Researcher: The target is the mRNA interferase MazF from Burkholderiaceae: MKDGIPDAGDVVRLHVGPSRGNEQDGYRAVLVISDIVMNDITGRFTGLPITSKIRGWETEVPITSLKRPGVALVDQLRSWSHVHRELAFRGETVTKEELDAAKYAIRAFLQL

The starting minibinder is: MRSFDELIALAQAAIAIMEGSIGDFPPSAPNSLRRMIEELERFSGEPEARELKRRLEEQLRRLEQ

Backbone model:
Amino acid sequence: MKDGIPDAGDVVRLHVGPSRGNEQDGYRAVLVISDIVMNDITGRFTGLPITSKIRGWETEVPITSLKRPGVALVDQLRSWSHVHRELAFRGETVTKEELDAAKYAIRAFLQL
Amino acid sequence: MRSFDELIALAQAAIAIMEGSIGDFPPSAPNSLRRMIEELERFSGEPEARELKRRLEEQLRRLEQ
């Protein structure tokens, strides 16, 4: 993540919802797929949510570069704003192999 | 590091967005264009890379006036 701009392979965290009483605030980890240049000029990024809840579905891409093992969810591909949304970055990036596997799975999912 | 084909496609997409817009771009956009121009220099033997570099330089001038 250079100059606060998400780049492909970065894992960024989005704060989800306010806490009320004994509810916990949460971060949703997202693998960035879109390139830093496009993310910069559009003010957005496209990525895959990451979860530790592994179900064994074909749309899951293993991600082992994080502190806790998980899967990227190809069927939940989504765009977010990075200029109007608070992102947390803890220096986490996936390997080139993991990024390429995610890109391959996206192409298969969308039949591109 | 981007492959030649990836860099060409990315540069074309960036130029298309910028040429088709009158609106403002984020303050970081000039630096992103400079980085892409620098990457295109590595392929300066390719006519397509030289042309895309020239077009990106036009957009950079537009942003910096």

Modeller: All structures and effects here come from comparing computed predictions, not from measurements.

Researcher: The binder's Leu10, in helix 1, rests against target Asp35 and Met38. What happens to affinity with L10M?

Modeller: Predicted affinity falls. No reliable pose emerges, so contacts cannot explain why.

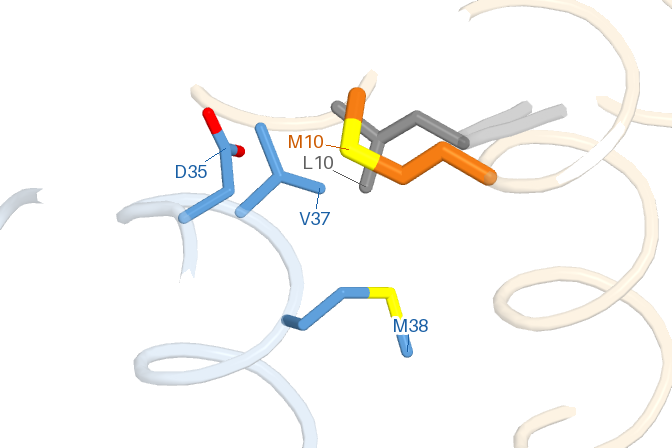
L10M, old side chain gray and new orange, with target Asp35, Val37 and Met38 in blue. The close-ups each come from a single predicted structure, whose polar contacts are dashed; only those that persist from model to model count as bonds in the text.

Researcher: Binder Arg2 forms a salt bridge with target Asp35, Ala14 grazes Val37, Met38 and Ile41, and Ser28 hydrogen-bonds to Asp40. Does R2M+A14E+S28Q outperform the parent sequence?

Modeller: No, it is predicted to underperform badly, with uncertain placement. Removing a positive charge and adding a negative one may suit this acidic patch poorly.

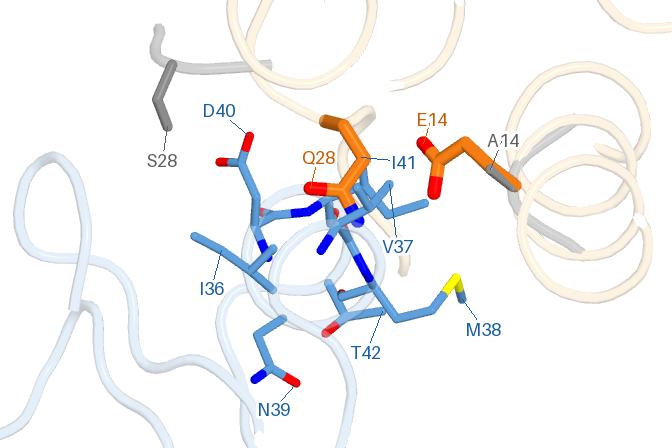
S28Q and A14E overlaid on the parent pose, near target Val37, Met38, Asp40 and Ile41.

Researcher: Binder Ala13 meets target Met38, Pro26 brushes Asp40, and Ser32 hydrogen-bonds to it. Is A13P+P26F+S32Y beneficial, detrimental or neutral?

Modeller: Strongly detrimental in the prediction, with no dependable pose. Proline may distort helix 1, though its effect isn't isolated.

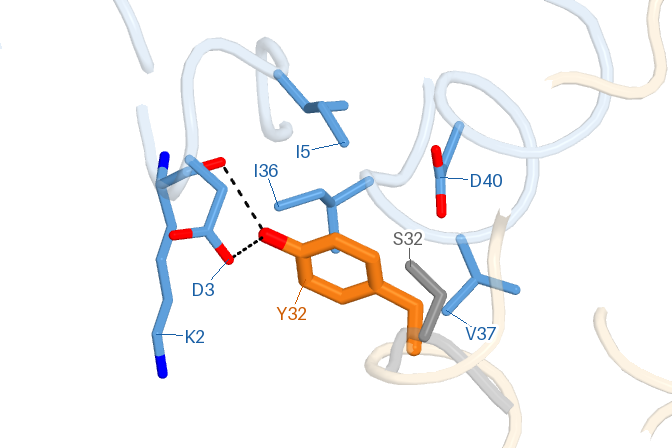
S32Y near target Ile36, Val37 and Asp40.

Researcher: R2Y+A13S+A29P changes the partners of target Asp35 and Met38, plus binder Ala29, whose backbone hydrogen-bonds to Asp40. Would you expect a looser hold?

Modeller: Yes, a much looser one is predicted. The pose is unresolved, but proline lacks an amide hydrogen and could forfeit that backbone bond.

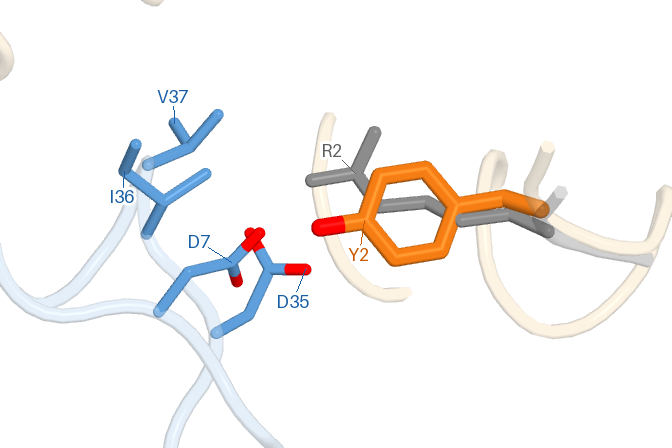
R2Y overlaid on the parent pose, near target Asp35, Ile36 and Val37.

Researcher: R2F+I17M replaces the salt-bridging arginine and binder Ile17, which lies against target Met38 and Ile41. Keep or toss?

Modeller: Toss; modelled binding worsens sharply. With no trustworthy pose, neither substitution can be singled out.

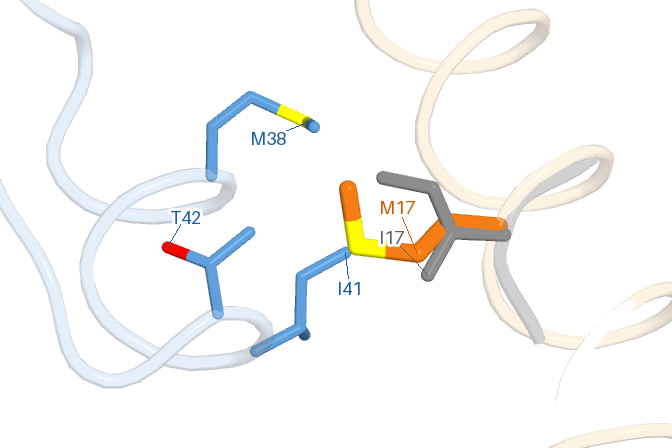
I17M overlaid on the parent pose, near target Met38, Ile41 and Thr42.

Researcher: L10Q+P26E+S32G alters the leucine on target Asp35 and Met38, and two neighbours of Asp40. What happens to affinity?

Modeller: Computed affinity falls steeply, and placement is uncertain. Glutamate might repel target Asp40, while glycine has no hydroxyl to offer it.

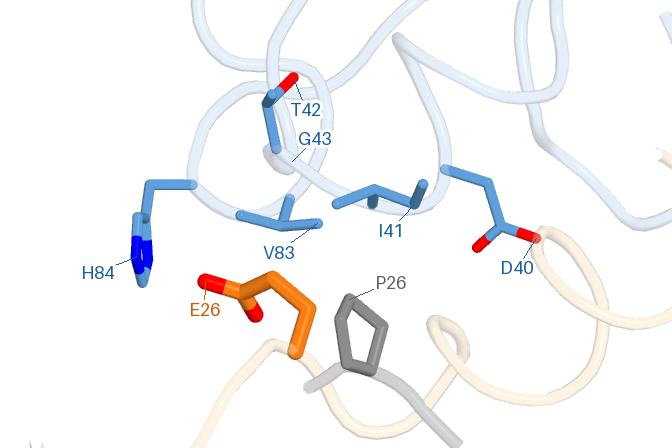
P26E near target Asp40, Ile41 and Val83.

Researcher: Does R2A+L10Q+S28Q, changing side chains that contact target Asp35, Met38 and Asp40, beat the parent sequence?

Modeller: No, it is predicted to do far worse, without a clear pose. Losing both the salt bridge and a nonpolar side chain may contribute.

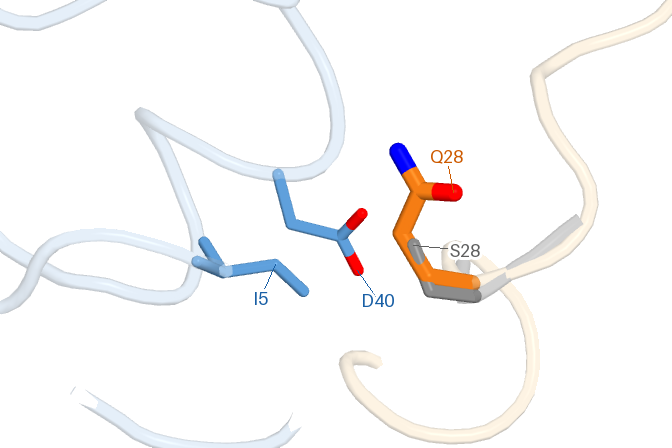
S28Q overlaid on the parent pose, near target Ile5 and Asp40.

Researcher: Binder Arg35 sits near the similarly charged target Lys2. How would you label L10M+S32E+R35K, which also alters contacts with target Asp35, Met38 and Asp40?

Modeller: Highly detrimental, by prediction. There is no reliable pose, but L10M is already unfavorable alone, and glutamate may repel Asp40.

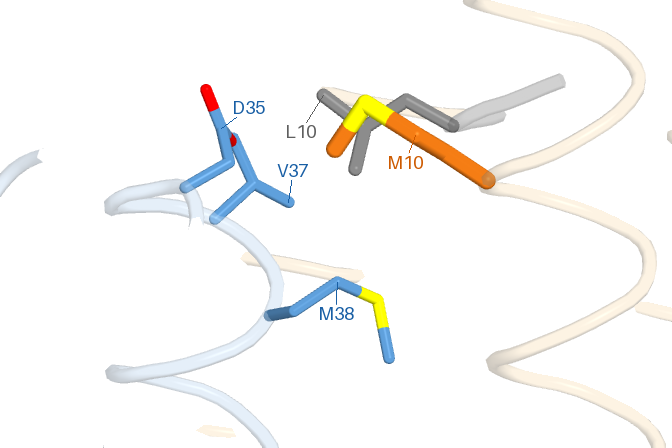
L10M near target Asp35, Val37 and Met38.

Researcher: Binder Ala14 skims target Val37, Met38 and Ile41, while Ser28 bonds to Asp40. Would A14L+S28Y loosen the hold?

Modeller: Yes, the modelled hold loosens. Larger side chains may crowd the interface, though the pose is too uncertain to tell.

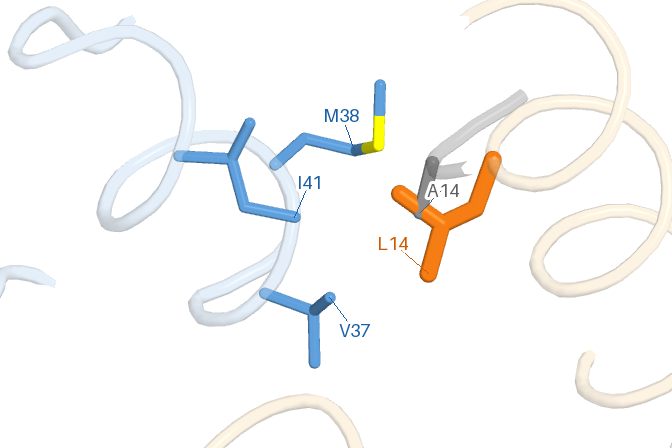
A14L near target Val37, Met38 and Ile41.

Researcher: Binder Glu38, in helix 2, makes no lasting target contact. Keep or toss E38A?

Modeller: Either; predicted binding is about the same, so the parent sequence stays. Alanine makes no lasting contact either, and binder Ile17 loses its contact with target Ile41 at no evident cost.

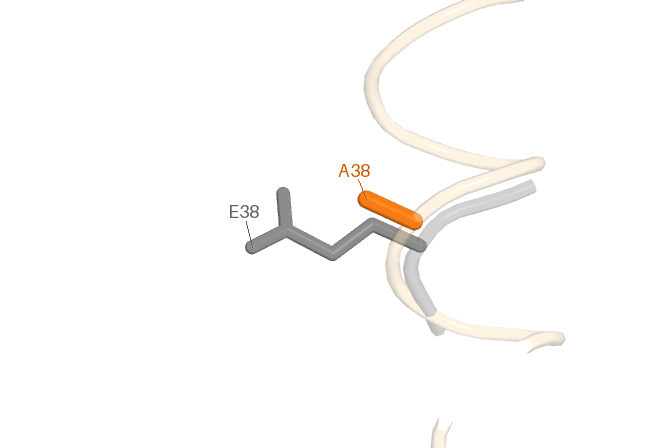
E38A, with no target residue close enough to draw.

Researcher: R2Y+A29V replaces the arginine paired with target Asp35 and the alanine whose backbone bonds to Asp40. What happens to affinity?

Modeller: Predicted affinity rises greatly, and this becomes the parent sequence. Binder Tyr2 hydrogen-bonds to Asp35 and lies against it, while Val29 contacts target Asp40 and Ile41. Added packing probably helps, but neither substitution is isolated. R2Y also appears in the unfavorable fourth round, so its companions matter.

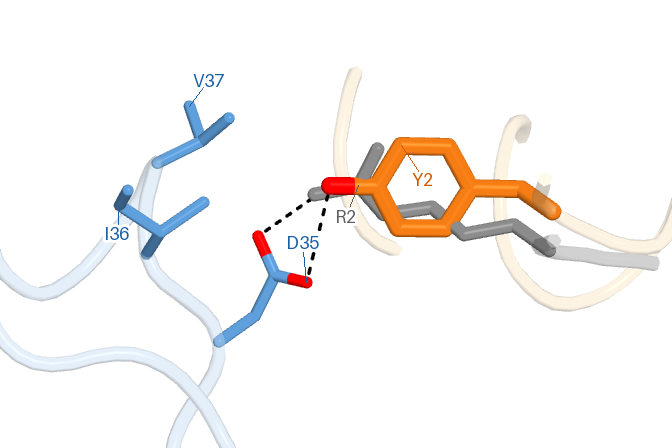
R2Y near target Asp35, Ile36 and Val37.

Researcher: Binder Leu10 now contacts target Asp35, Pro26 grazes Asp40 and Ile41, and Val29 sits against both. Does L10Y+P26L+V29Q outperform this parent sequence?

Modeller: No, it falls far short in the prediction. Tyr10 reaches target Asp35 and Met38, and Tyr2 gains Val37, but Leu26 has no stable contact and Gln29 only brushes Asp40. Binder Met18 and Phe25 lose target Ile41, and Arg35 loses Lys2. Uncovering the hydrophobic Ile41 is a plausible cause.

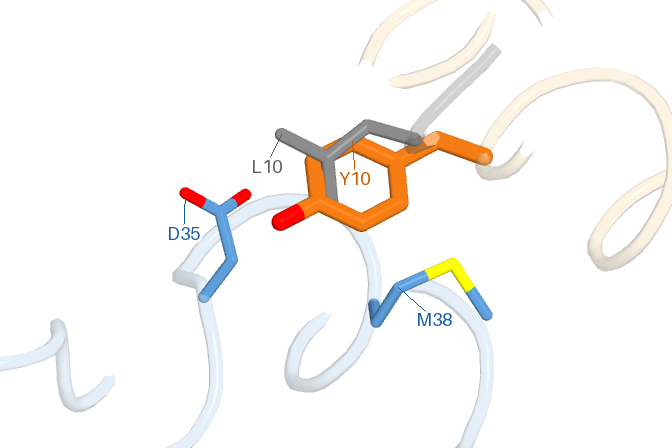
L10Y near target Asp35 and Met38.

Researcher: What label fits P26L alone, replacing that loop proline at the edge of target Asp40 and Ile41?

Modeller: Beneficial, as modelled, and it joins the parent sequence. Leu26 reaches target Val83, probably extending the hydrophobic interface. That suggests the previous round's loss involves L10Y, V29Q or both.

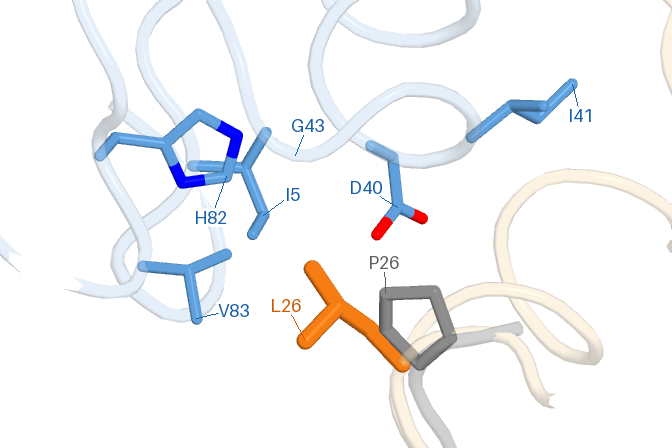
P26L near target Asp40, Ile41, His82 and Val83.

Researcher: In this parent sequence, Leu10 touches target Asp35 and Met38, and Ala14 still skims Val37, Met38 and Ile41. Would L10F+A14M loosen the hold?

Modeller: Yes, it is expected to loosen. Phe10 keeps both contacts and Met14 settles against Val37, but binder Ile17 loses target Met38, and Arg35 loses a salt bridge to target Asp3. The extra bulk may displace neighbouring contacts.

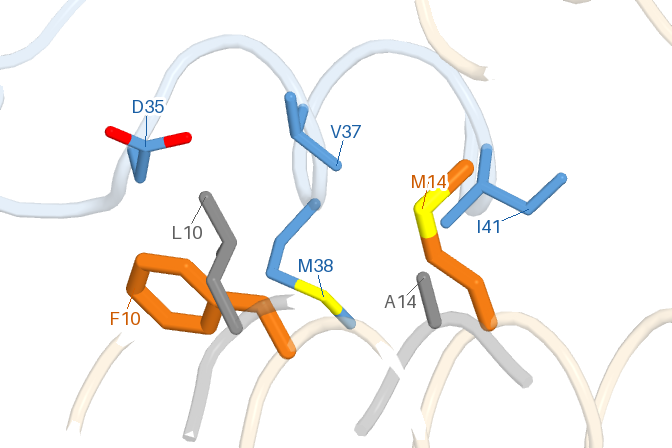
L10F+A14M near target Asp35, Val37, Met38 and Ile41.

Researcher: Binder Ala13 nestles against target Met38. Keep or toss A13R?

Modeller: Toss; computed binding worsens. Arginine still touches Met38, so the contacts don't explain it. A long, charged side chain may be a poor match for that nonpolar spot.

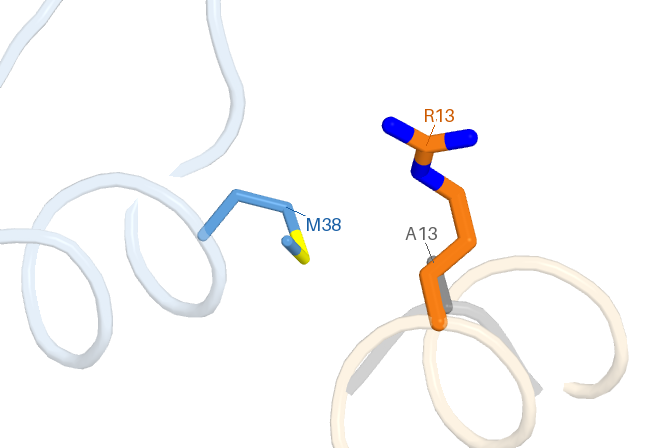
A13R near target Met38.

Researcher: Binder Ile17 covers target Met38 and Ile41, Asp24 has no stable contact, and Ser32 touches and hydrogen-bonds to Asp40. What does I17Y+D24E+S32T do to affinity?

Modeller: Predicted affinity rises, and all three are carried forward. Tyr17 keeps both contacts and adds target Thr42. Thr32 preserves the Asp40 bond and meets target Val37, while Glu24 stays uninvolved. A backbone bond from binder Val29 to Asp40, present in the parent sequence, disappears, as does Arg35's close approach to target Lys2. Broader packing may explain the gain, but the credit cannot be divided.

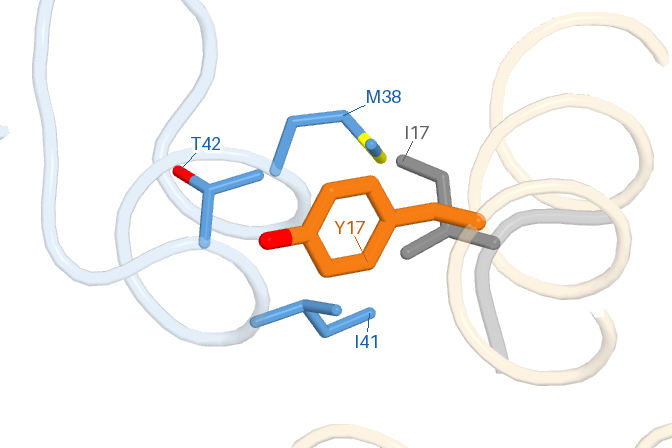
I17Y near target Met38, Ile41 and Thr42.

Researcher: Binder Leu10 now leans on target Asp35 only. Does L10A outperform the parent sequence?

Modeller: No, it is predicted to bind far more weakly. Alanine hardly reaches Asp35, and new contacts from binder Thr32 to target Asp40 and Arg35 to Lys2 don't compensate. Since methionine also does worse here, leucine's shape probably matters as well as its size.

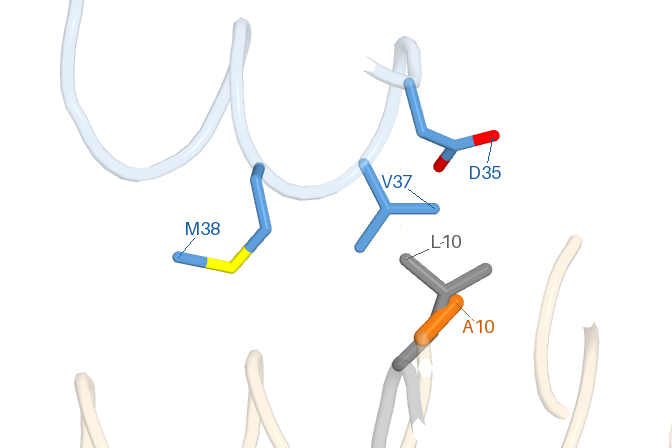
L10A near target Asp35, Val37 and Met38.

Researcher: Which design comes out best overall?

Modeller: The one carrying R2Y+I17Y+D24E+P26L+A29V+S32T, which has a confidently modelled interface and far better predicted binding than the start: MYSFDELIALAQAAIAYMEGSIGEFLPSVPNTLRRMIEELERFSGEPEARELKRRLEEQLRRLEQ

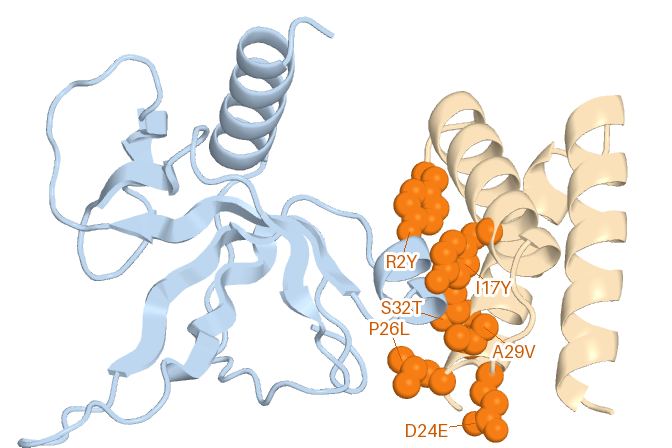
The final complex, target pale blue and binder pale orange, with side chains changed from the start as orange spheres.

Researcher: So what does this target want from a binder?

Modeller: The predictions favor nonpolar cover over the target's helix, with hydroxyl groups serving the nearby aspartates. Binder Ala13 and Tyr17 cover target Met38, with Tyr17 extending to Thr42. Binder Tyr17, Met18, Phe25 and Val29 surround target Ile41, while Thr32 and Met36 meet Val37. Binder Tyr2 hydrogen-bonds to target Asp35, and Ser28 and Thr32 to Asp40.

Single substitutions give the clearest guidance: keep leucine at binder position 10, prefer alanine to arginine at 13, and use leucine at 26 to reach target Val83. Less certainly, because the changes come in combinations, the predictions disfavor extra bulk at 10, 14 and 28, proline at helical positions 13 and 29, acidic side chains facing target Asp40, and changes that uncover Ile41.